# Varying a minibinder against Spirurina dihydrofolate reductase

The target is dihydrofolate reductase from Spirurina.

Target sequence: MTRTLHMNLIVAVDGCGGIGRNGGMPWFLPAEMARFAKLTTLTMDSGKKNAVIMGRKVWESIPPKFRPLKNRFNVVLSRKIKEESNENVVVARSFESAISLLQDMENIETIWNIGGREVYELGLNSPFLHQMYITRVEGDFLADVFFPEVDYGRFIKSTESEEMHEEKGIKYRYEIYTVKIDKVA

Starting binder sequence: SYFYDNYNKYLKEKGWDIYLLAVVLVENMDEFGKKMAKFLKRRLGINKTKDEAIEFISSPDFDKLADKHPTEMTRFLMYYLEGEDTDNL

Backbone model:
Amino acid sequence: MTRTLHMNLIVAVDGCGGIGRNGGMPWFLPAEMARFAKLTTLTMDSGKKNAVIMGRKVWESIPPKFRPLKNRFNVVLSRKIKEESNENVVVARSFESAISLLQDMENIETIWNIGGREVYELGLNSPFLHQMYITRVEGDFLADVFFPEVDYGRFIKSTESEEMHEEKGIKYRYEIYTVKIDKVA
Amino acid sequence: SYFYDNYNKYLKEKGWDIYLLAVVLVENMDEFGKKMAKFLKRRLGINKTKDEAIEFISSPDFDKLADKHPTEMTRFLMYYLEGEDTDNL
């Protein structure tokens, strides 16, 4: 019997949909990132862990001392990085092979898509997509990399929290979108 | 801000993302707080406990202090992120 494996997408965007400038995020918001770490690590079954799927540039943006990200199985999408596989990390050559590998790992509870842009696009077009966790950061941070265009009609917006947060003079709010159950074809 | 300009320049040279570094800091907060508290005392003459240092990094006062000492703060973070001994600062 095949278990259900869901993929969630998690991202912070500025008021223009920006997700990066000069190869990195333009803000430093420790409390917002604490939520990211908690969400991507939290499981309902203590015997399981989550996976994080990311592109090569995201992987390389983490200092070597701190990769892989703790307490999560790390999947790096790259055609170029040397193959690596151990209990904490794997290099996958395609999104489809990454999903197939994770389906076979019975101790993986949830897949968290952490980007970048191309991996977000793959996730948005995947039948495994369940939820999008979007932090809306107020302001224009002059991004040169943007979150993909989303058909929000595909989603129901949850109201986990609509309250405005403020950290280091920057205002932001959290939004959660859940994929609608489609009509029978 | 002088601190964020220096820090972003360093991160760009390394190819590292400040957003993901915040994840690193949060996941290693206890260790980071201890090292930050020691650095603040030894280099800047500021007395904070580990827990106070952890709260301090999220505050506007951190940004103000970092802008006063952007080179020293950047070097501390460089040492920490590269696995160097921050006691050598």

All structures and binding effects described here are computed predictions, not laboratory measurements.

## S58D

Problem: What happens when S58D puts a negative charge on the binder's third helix?

Solution: The predicted effect is neutral, and the starting binder remains the current lead. S58 only grazes target P30 and K168. Aspartate rests against P30 but lies near the target's negative E167, so better packing and repulsion may cancel. Binder Y19 also loses contact with target A12.

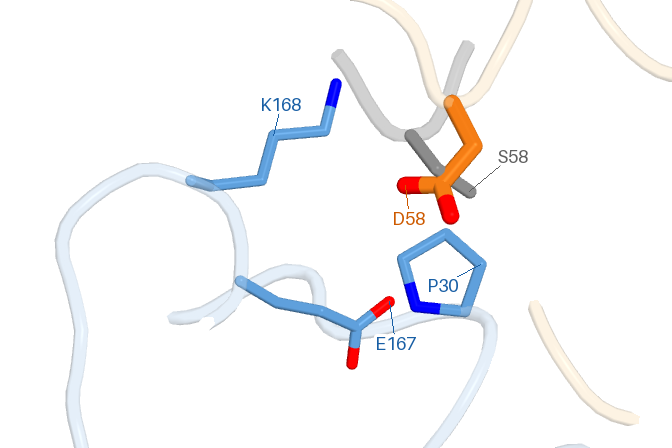
S58D beside target P30, E167 and K168, with the old side chain gray, the new one orange and target residues blue. Here and below, any dashes link polar atoms that lie close in one sampled model; the discussion ignores those that don't recur across predictions.

## W16N

Problem: How does W16N, a small polar replacement in a binder loop, fare?

Solution: It ranks lower than the current lead. W16 lies against target S61, P63 and P64, whereas the asparagine design cannot be placed reliably. The broad indole ring probably covers this proline-rich loop in a way a small amide cannot.

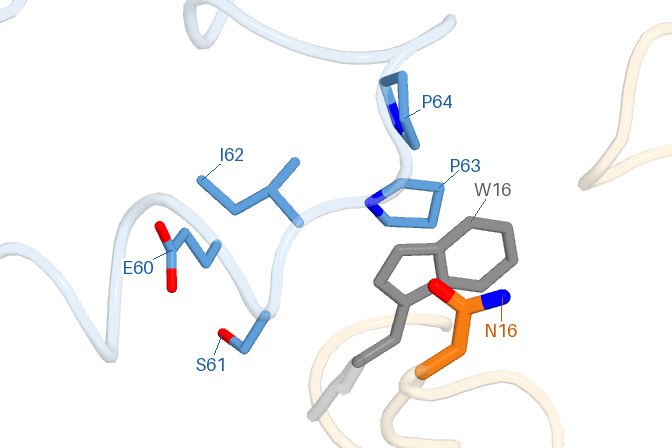
W16N with target E60, S61, I62, P63 and P64.

## V26W

Problem: What does the added bulk of V26W do in the binder's second helix?

Solution: The ranking hardly moves, so valine stays. V26 touches target A34, and tryptophan reaches A37 as well, while binder D17 loses contact with target G24. There seems to be room for a large ring but little reward for it.

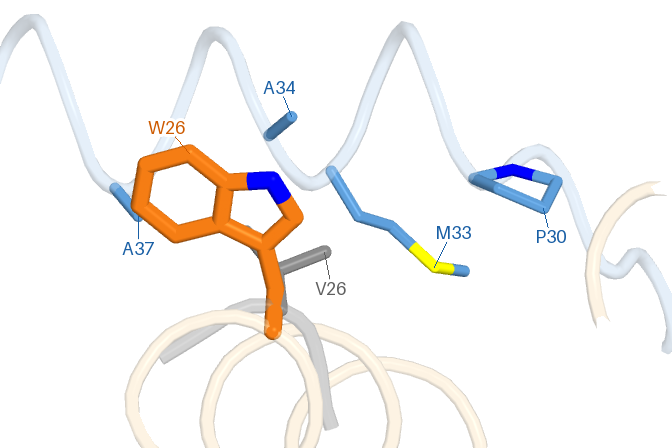
V26W with target P30, M33, A34 and A37.

## I18L

Problem: Does shifting a side-chain branch with I18L, early in that helix, matter?

Solution: The design is level with the current lead and is not kept. I18 contacts target F28, while leucine meets P26 and W27 instead, and binder V26 picks up target P30. These hydrophobic contacts appear roughly interchangeable.

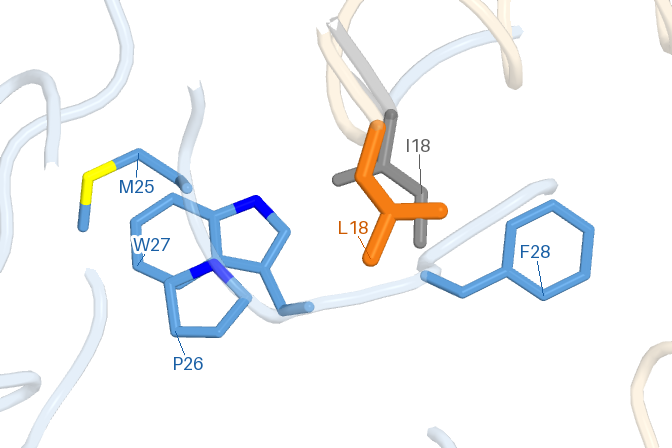
I18L with target M25, P26, W27 and F28.

## E27S

Problem: What follows from E27S near the far end of the binder's second helix?

Solution: The predicted effect is strongly negative. E27 leans on target A37 and forms a salt bridge with R72, and with serine no dependable binding mode emerges. Short and uncharged, serine presumably supplies neither interaction.

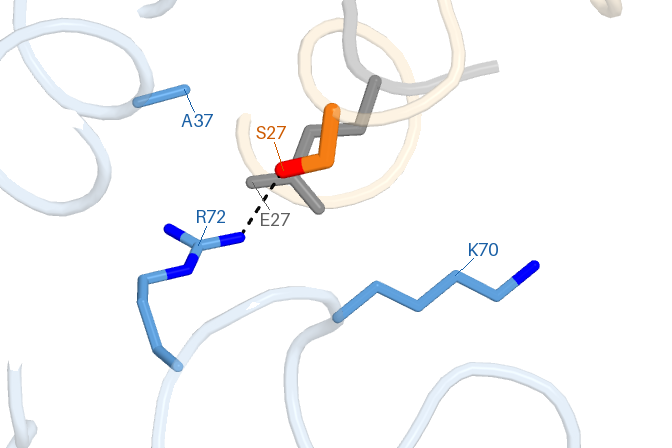
E27S with target A37, K70 and R72.

## E27M

Problem: How does a longer uncharged replacement, E27M, compare with the current lead?

Solution: It is inferior by the score, though by less than serine. Its placement is again uncertain. Methionine might preserve some of glutamate's packing against target A37, but it has no charge to pair with R72.

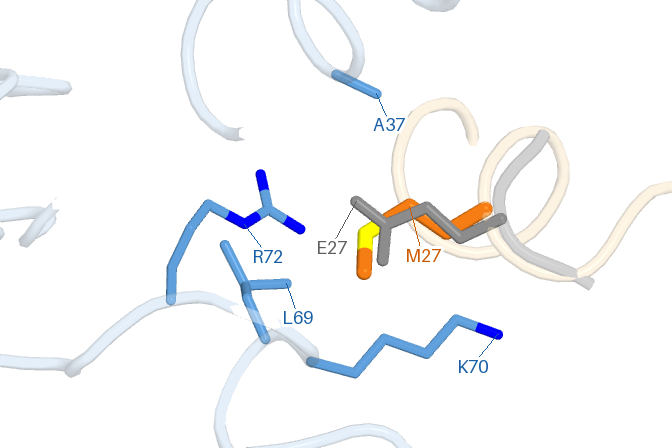
E27M with target A37, L69, K70 and R72.

## L25K

Problem: What is the effect of L25K, which adds a positive charge to the second helix?

Solution: The design underperforms badly in silico. Binder L25 sits against target F28, and the lysine version yields no trustworthy complex. Putting a charged amine in this hydrophobic setting likely costs it favorable contact with water.

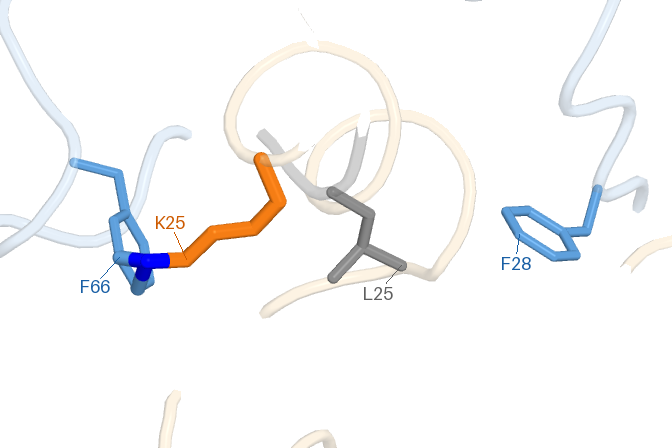
L25K with target F28 and F66.

## V24R

Problem: How does V24R fare at the neighboring binder position?

Solution: It is computed to be highly unfavorable. V24 nestles against target F66, while the arginine design has no reliable docked arrangement. A long, charged side chain is probably too large and too polar for this spot.

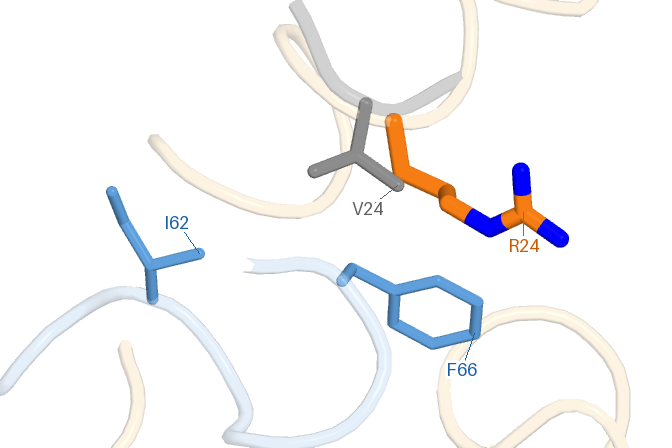
V24R with target I62 and F66.

## L21V

Problem: What happens when L21V shortens a hydrophobic side chain in the second helix?

Solution: The design ranks far higher and becomes the current lead. Valine touches target P63 just as leucine does, so the contact changes lie elsewhere. Binder Y19 gains packing with target E32, and binder E27 gains a backbone hydrogen bond to target K70. Meanwhile, binder D17 leaves target G24, and binder I18 and L25 both leave target F28. The smaller side chain may let the helix settle into a better position.

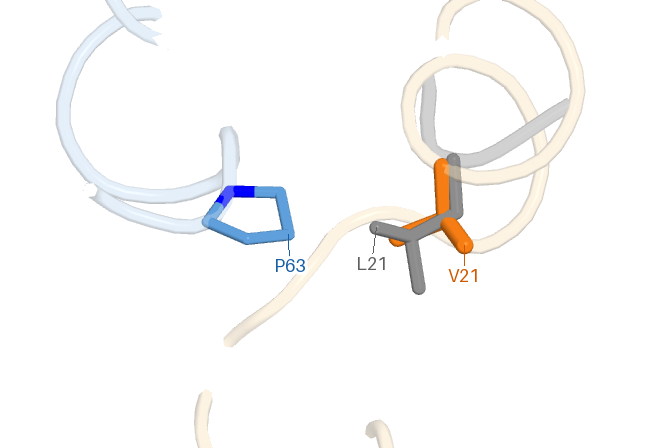
L21V with target P63.

## L20K

Problem: With V21 in place, what does L20K do next door?

Solution: Its predicted effect is negative. In the current lead, L20 contacts target F36 and I62. Lysine keeps I62 but trades F36 for V58, and binder Y19 loses target F36 too. Its carbon chain can still pack, but the charge seems ill suited to such nonpolar neighbors.

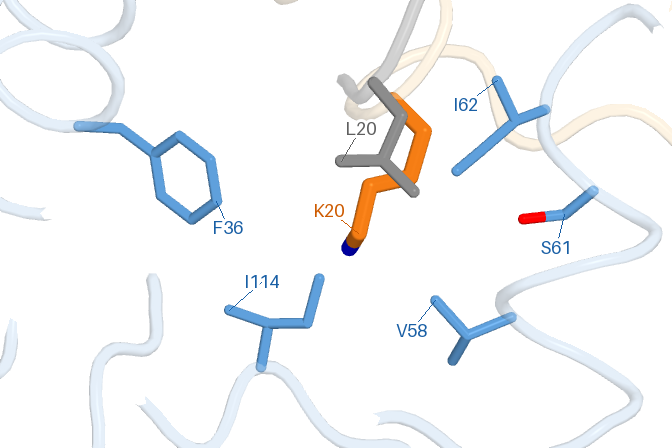
L20K with target F36, V58, S61, I62 and I114.

## N28D

Problem: How does N28D, turning an amide into an acid late in the second helix, rank?

Solution: It ranks lower, so asparagine stays. Both residues contact target F66, and the hydrogen bond to target K70 becomes a salt bridge. These contacts do not explain the decline, though partly burying a charge may cost more than the pairing returns.

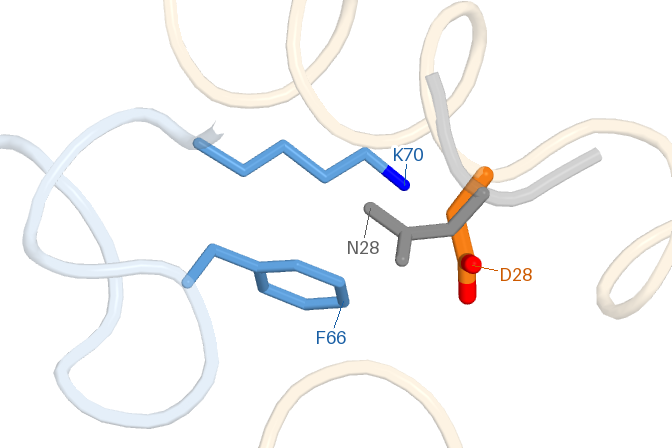
N28D with target F66 and K70.

## S59A

Problem: Does removing a hydroxyl from a binder loop with S59A make a difference?

Solution: The replacement is computed to be unfavorable. Serine and alanine each only brush target K168, so the interface offers no clear explanation.

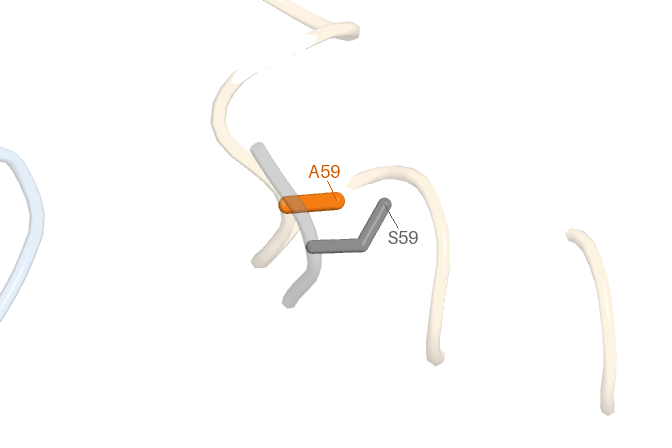
S59A, with no target residue near enough to be drawn.

## I18P

Problem: What does I18P do near the beginning of the binder's second helix?

Solution: It outperforms the current lead in silico and is carried forward with V21. I18 at this stage contacts target G24, M25 and P26, whereas proline contacts R21 and M25. Binder N8 newly packs against target G24 and M25 and hydrogen-bonds to the M25 backbone. Proline is often tolerated in a helix's first turn, and its rigidity may help seat the binder against this target loop.

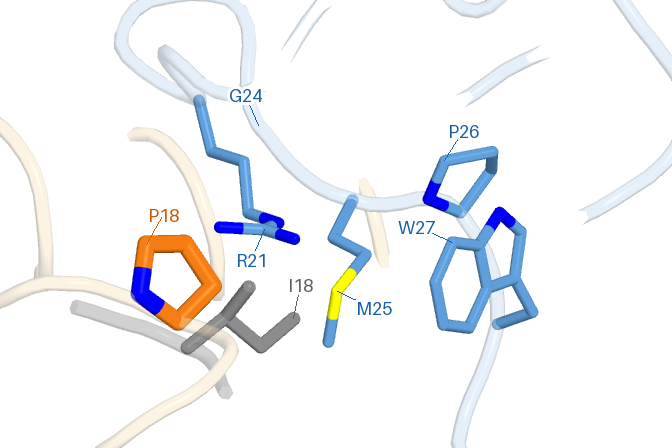
I18P with target R21, G24, M25, P26 and W27.

## E27R

Problem: How does reversing a charge in the second helix with E27R turn out?

Solution: By the score, the design is far inferior. Glutamate's packing on target A37, backbone hydrogen bond to K70 and salt bridge with R72 give way to a contact with N71 and a positive charge beside R72. Binder Y19 loses target R21, binder L20 loses target F36, and binder N28 loses its hydrogen bond to target K70. Together with serine and methionine, this suggests that the negative charge matters here.

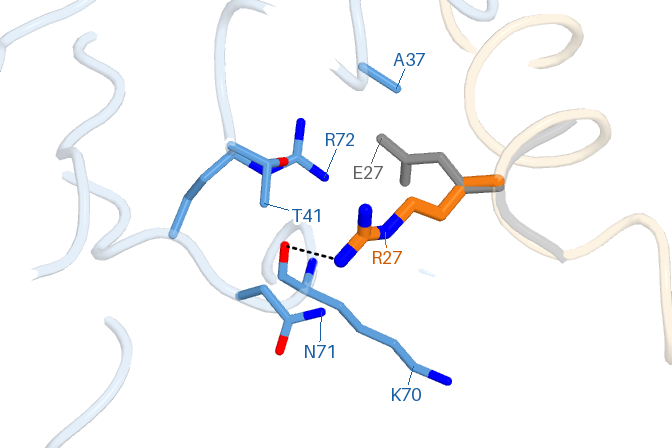
E27R with target A37, T41, K70, N71 and R72.

## N6V/A22G/S58K

Problem: What is the joint effect of N6V/A22G/S58K, in the binder's first, second and third helices respectively?

Solution: The predicted effect is positive, and all three replacements are kept. Neither N6 nor V6 has a lasting contact with the target. A22 packs against target F28 and M33, which glycine only skims. K58 rests on target P30, where serine merely grazes P30 and K168. Binder Y19 loses target R21. Glycine might allow a closer approach, and lysine might suit the nearby target E167, but no replacement is tested alone, so none can take the credit.

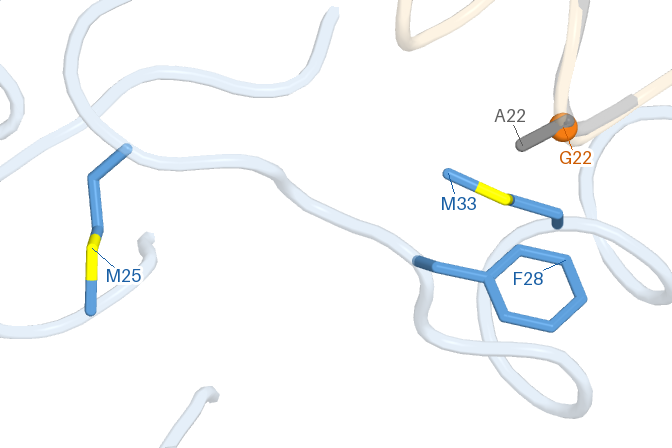
A22G with target M25, F28 and M33.

## N6V/I18P/L21V/A22G/S58K

The best design overall carries these five replacements. It ranks far higher than the start, and its interface is predicted with confidence.

Final binder sequence: SYFYDVYNKYLKEKGWDPYLVGVVLVENMDEFGKKMAKFLKRRLGINKTKDEAIEFIKSPDFDKLADKHPTEMTRFLMYYLEGEDTDNL

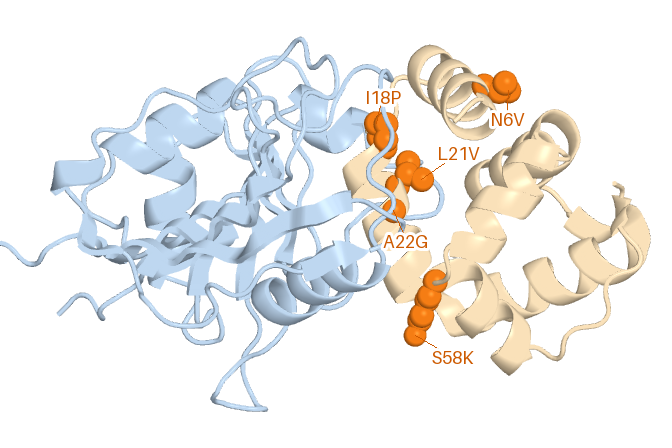
The whole final complex, with the target pale blue, the binder pale orange and side chains that differ from the start as orange spheres.

## What this target wants from a binder

The predictions favor a largely hydrophobic face on the binder's second helix. Binder Y19, L20 and V23 together cover target M33, F36 and I62, with Y19 also hydrogen-bonding to target E32. Compact valines at binder positions 21 and 24 meet target P63 and F66, and valine is much preferred to leucine at 21. Proline suits binder position 18, while position 26 accepts either valine or tryptophan.

Around that face, the predictions favor a broad aromatic ring at binder position 16 against target P63 and P64, glutamate at 27 opposite target R72, and a neutral amide at 28 beside target K70. Binder Y4 and I57 add packing on target F28, binder Y80 meets target F66, and binder D63 pairs with target K168, although none of these is varied.

For predicted binding, the replacements to avoid are positive charges at binder positions 20, 24 and 25, removal or reversal of the charge at 27, and a small polar residue at 16. N28D and S59A are also disfavored, which cautions against judging a design by its contacts alone.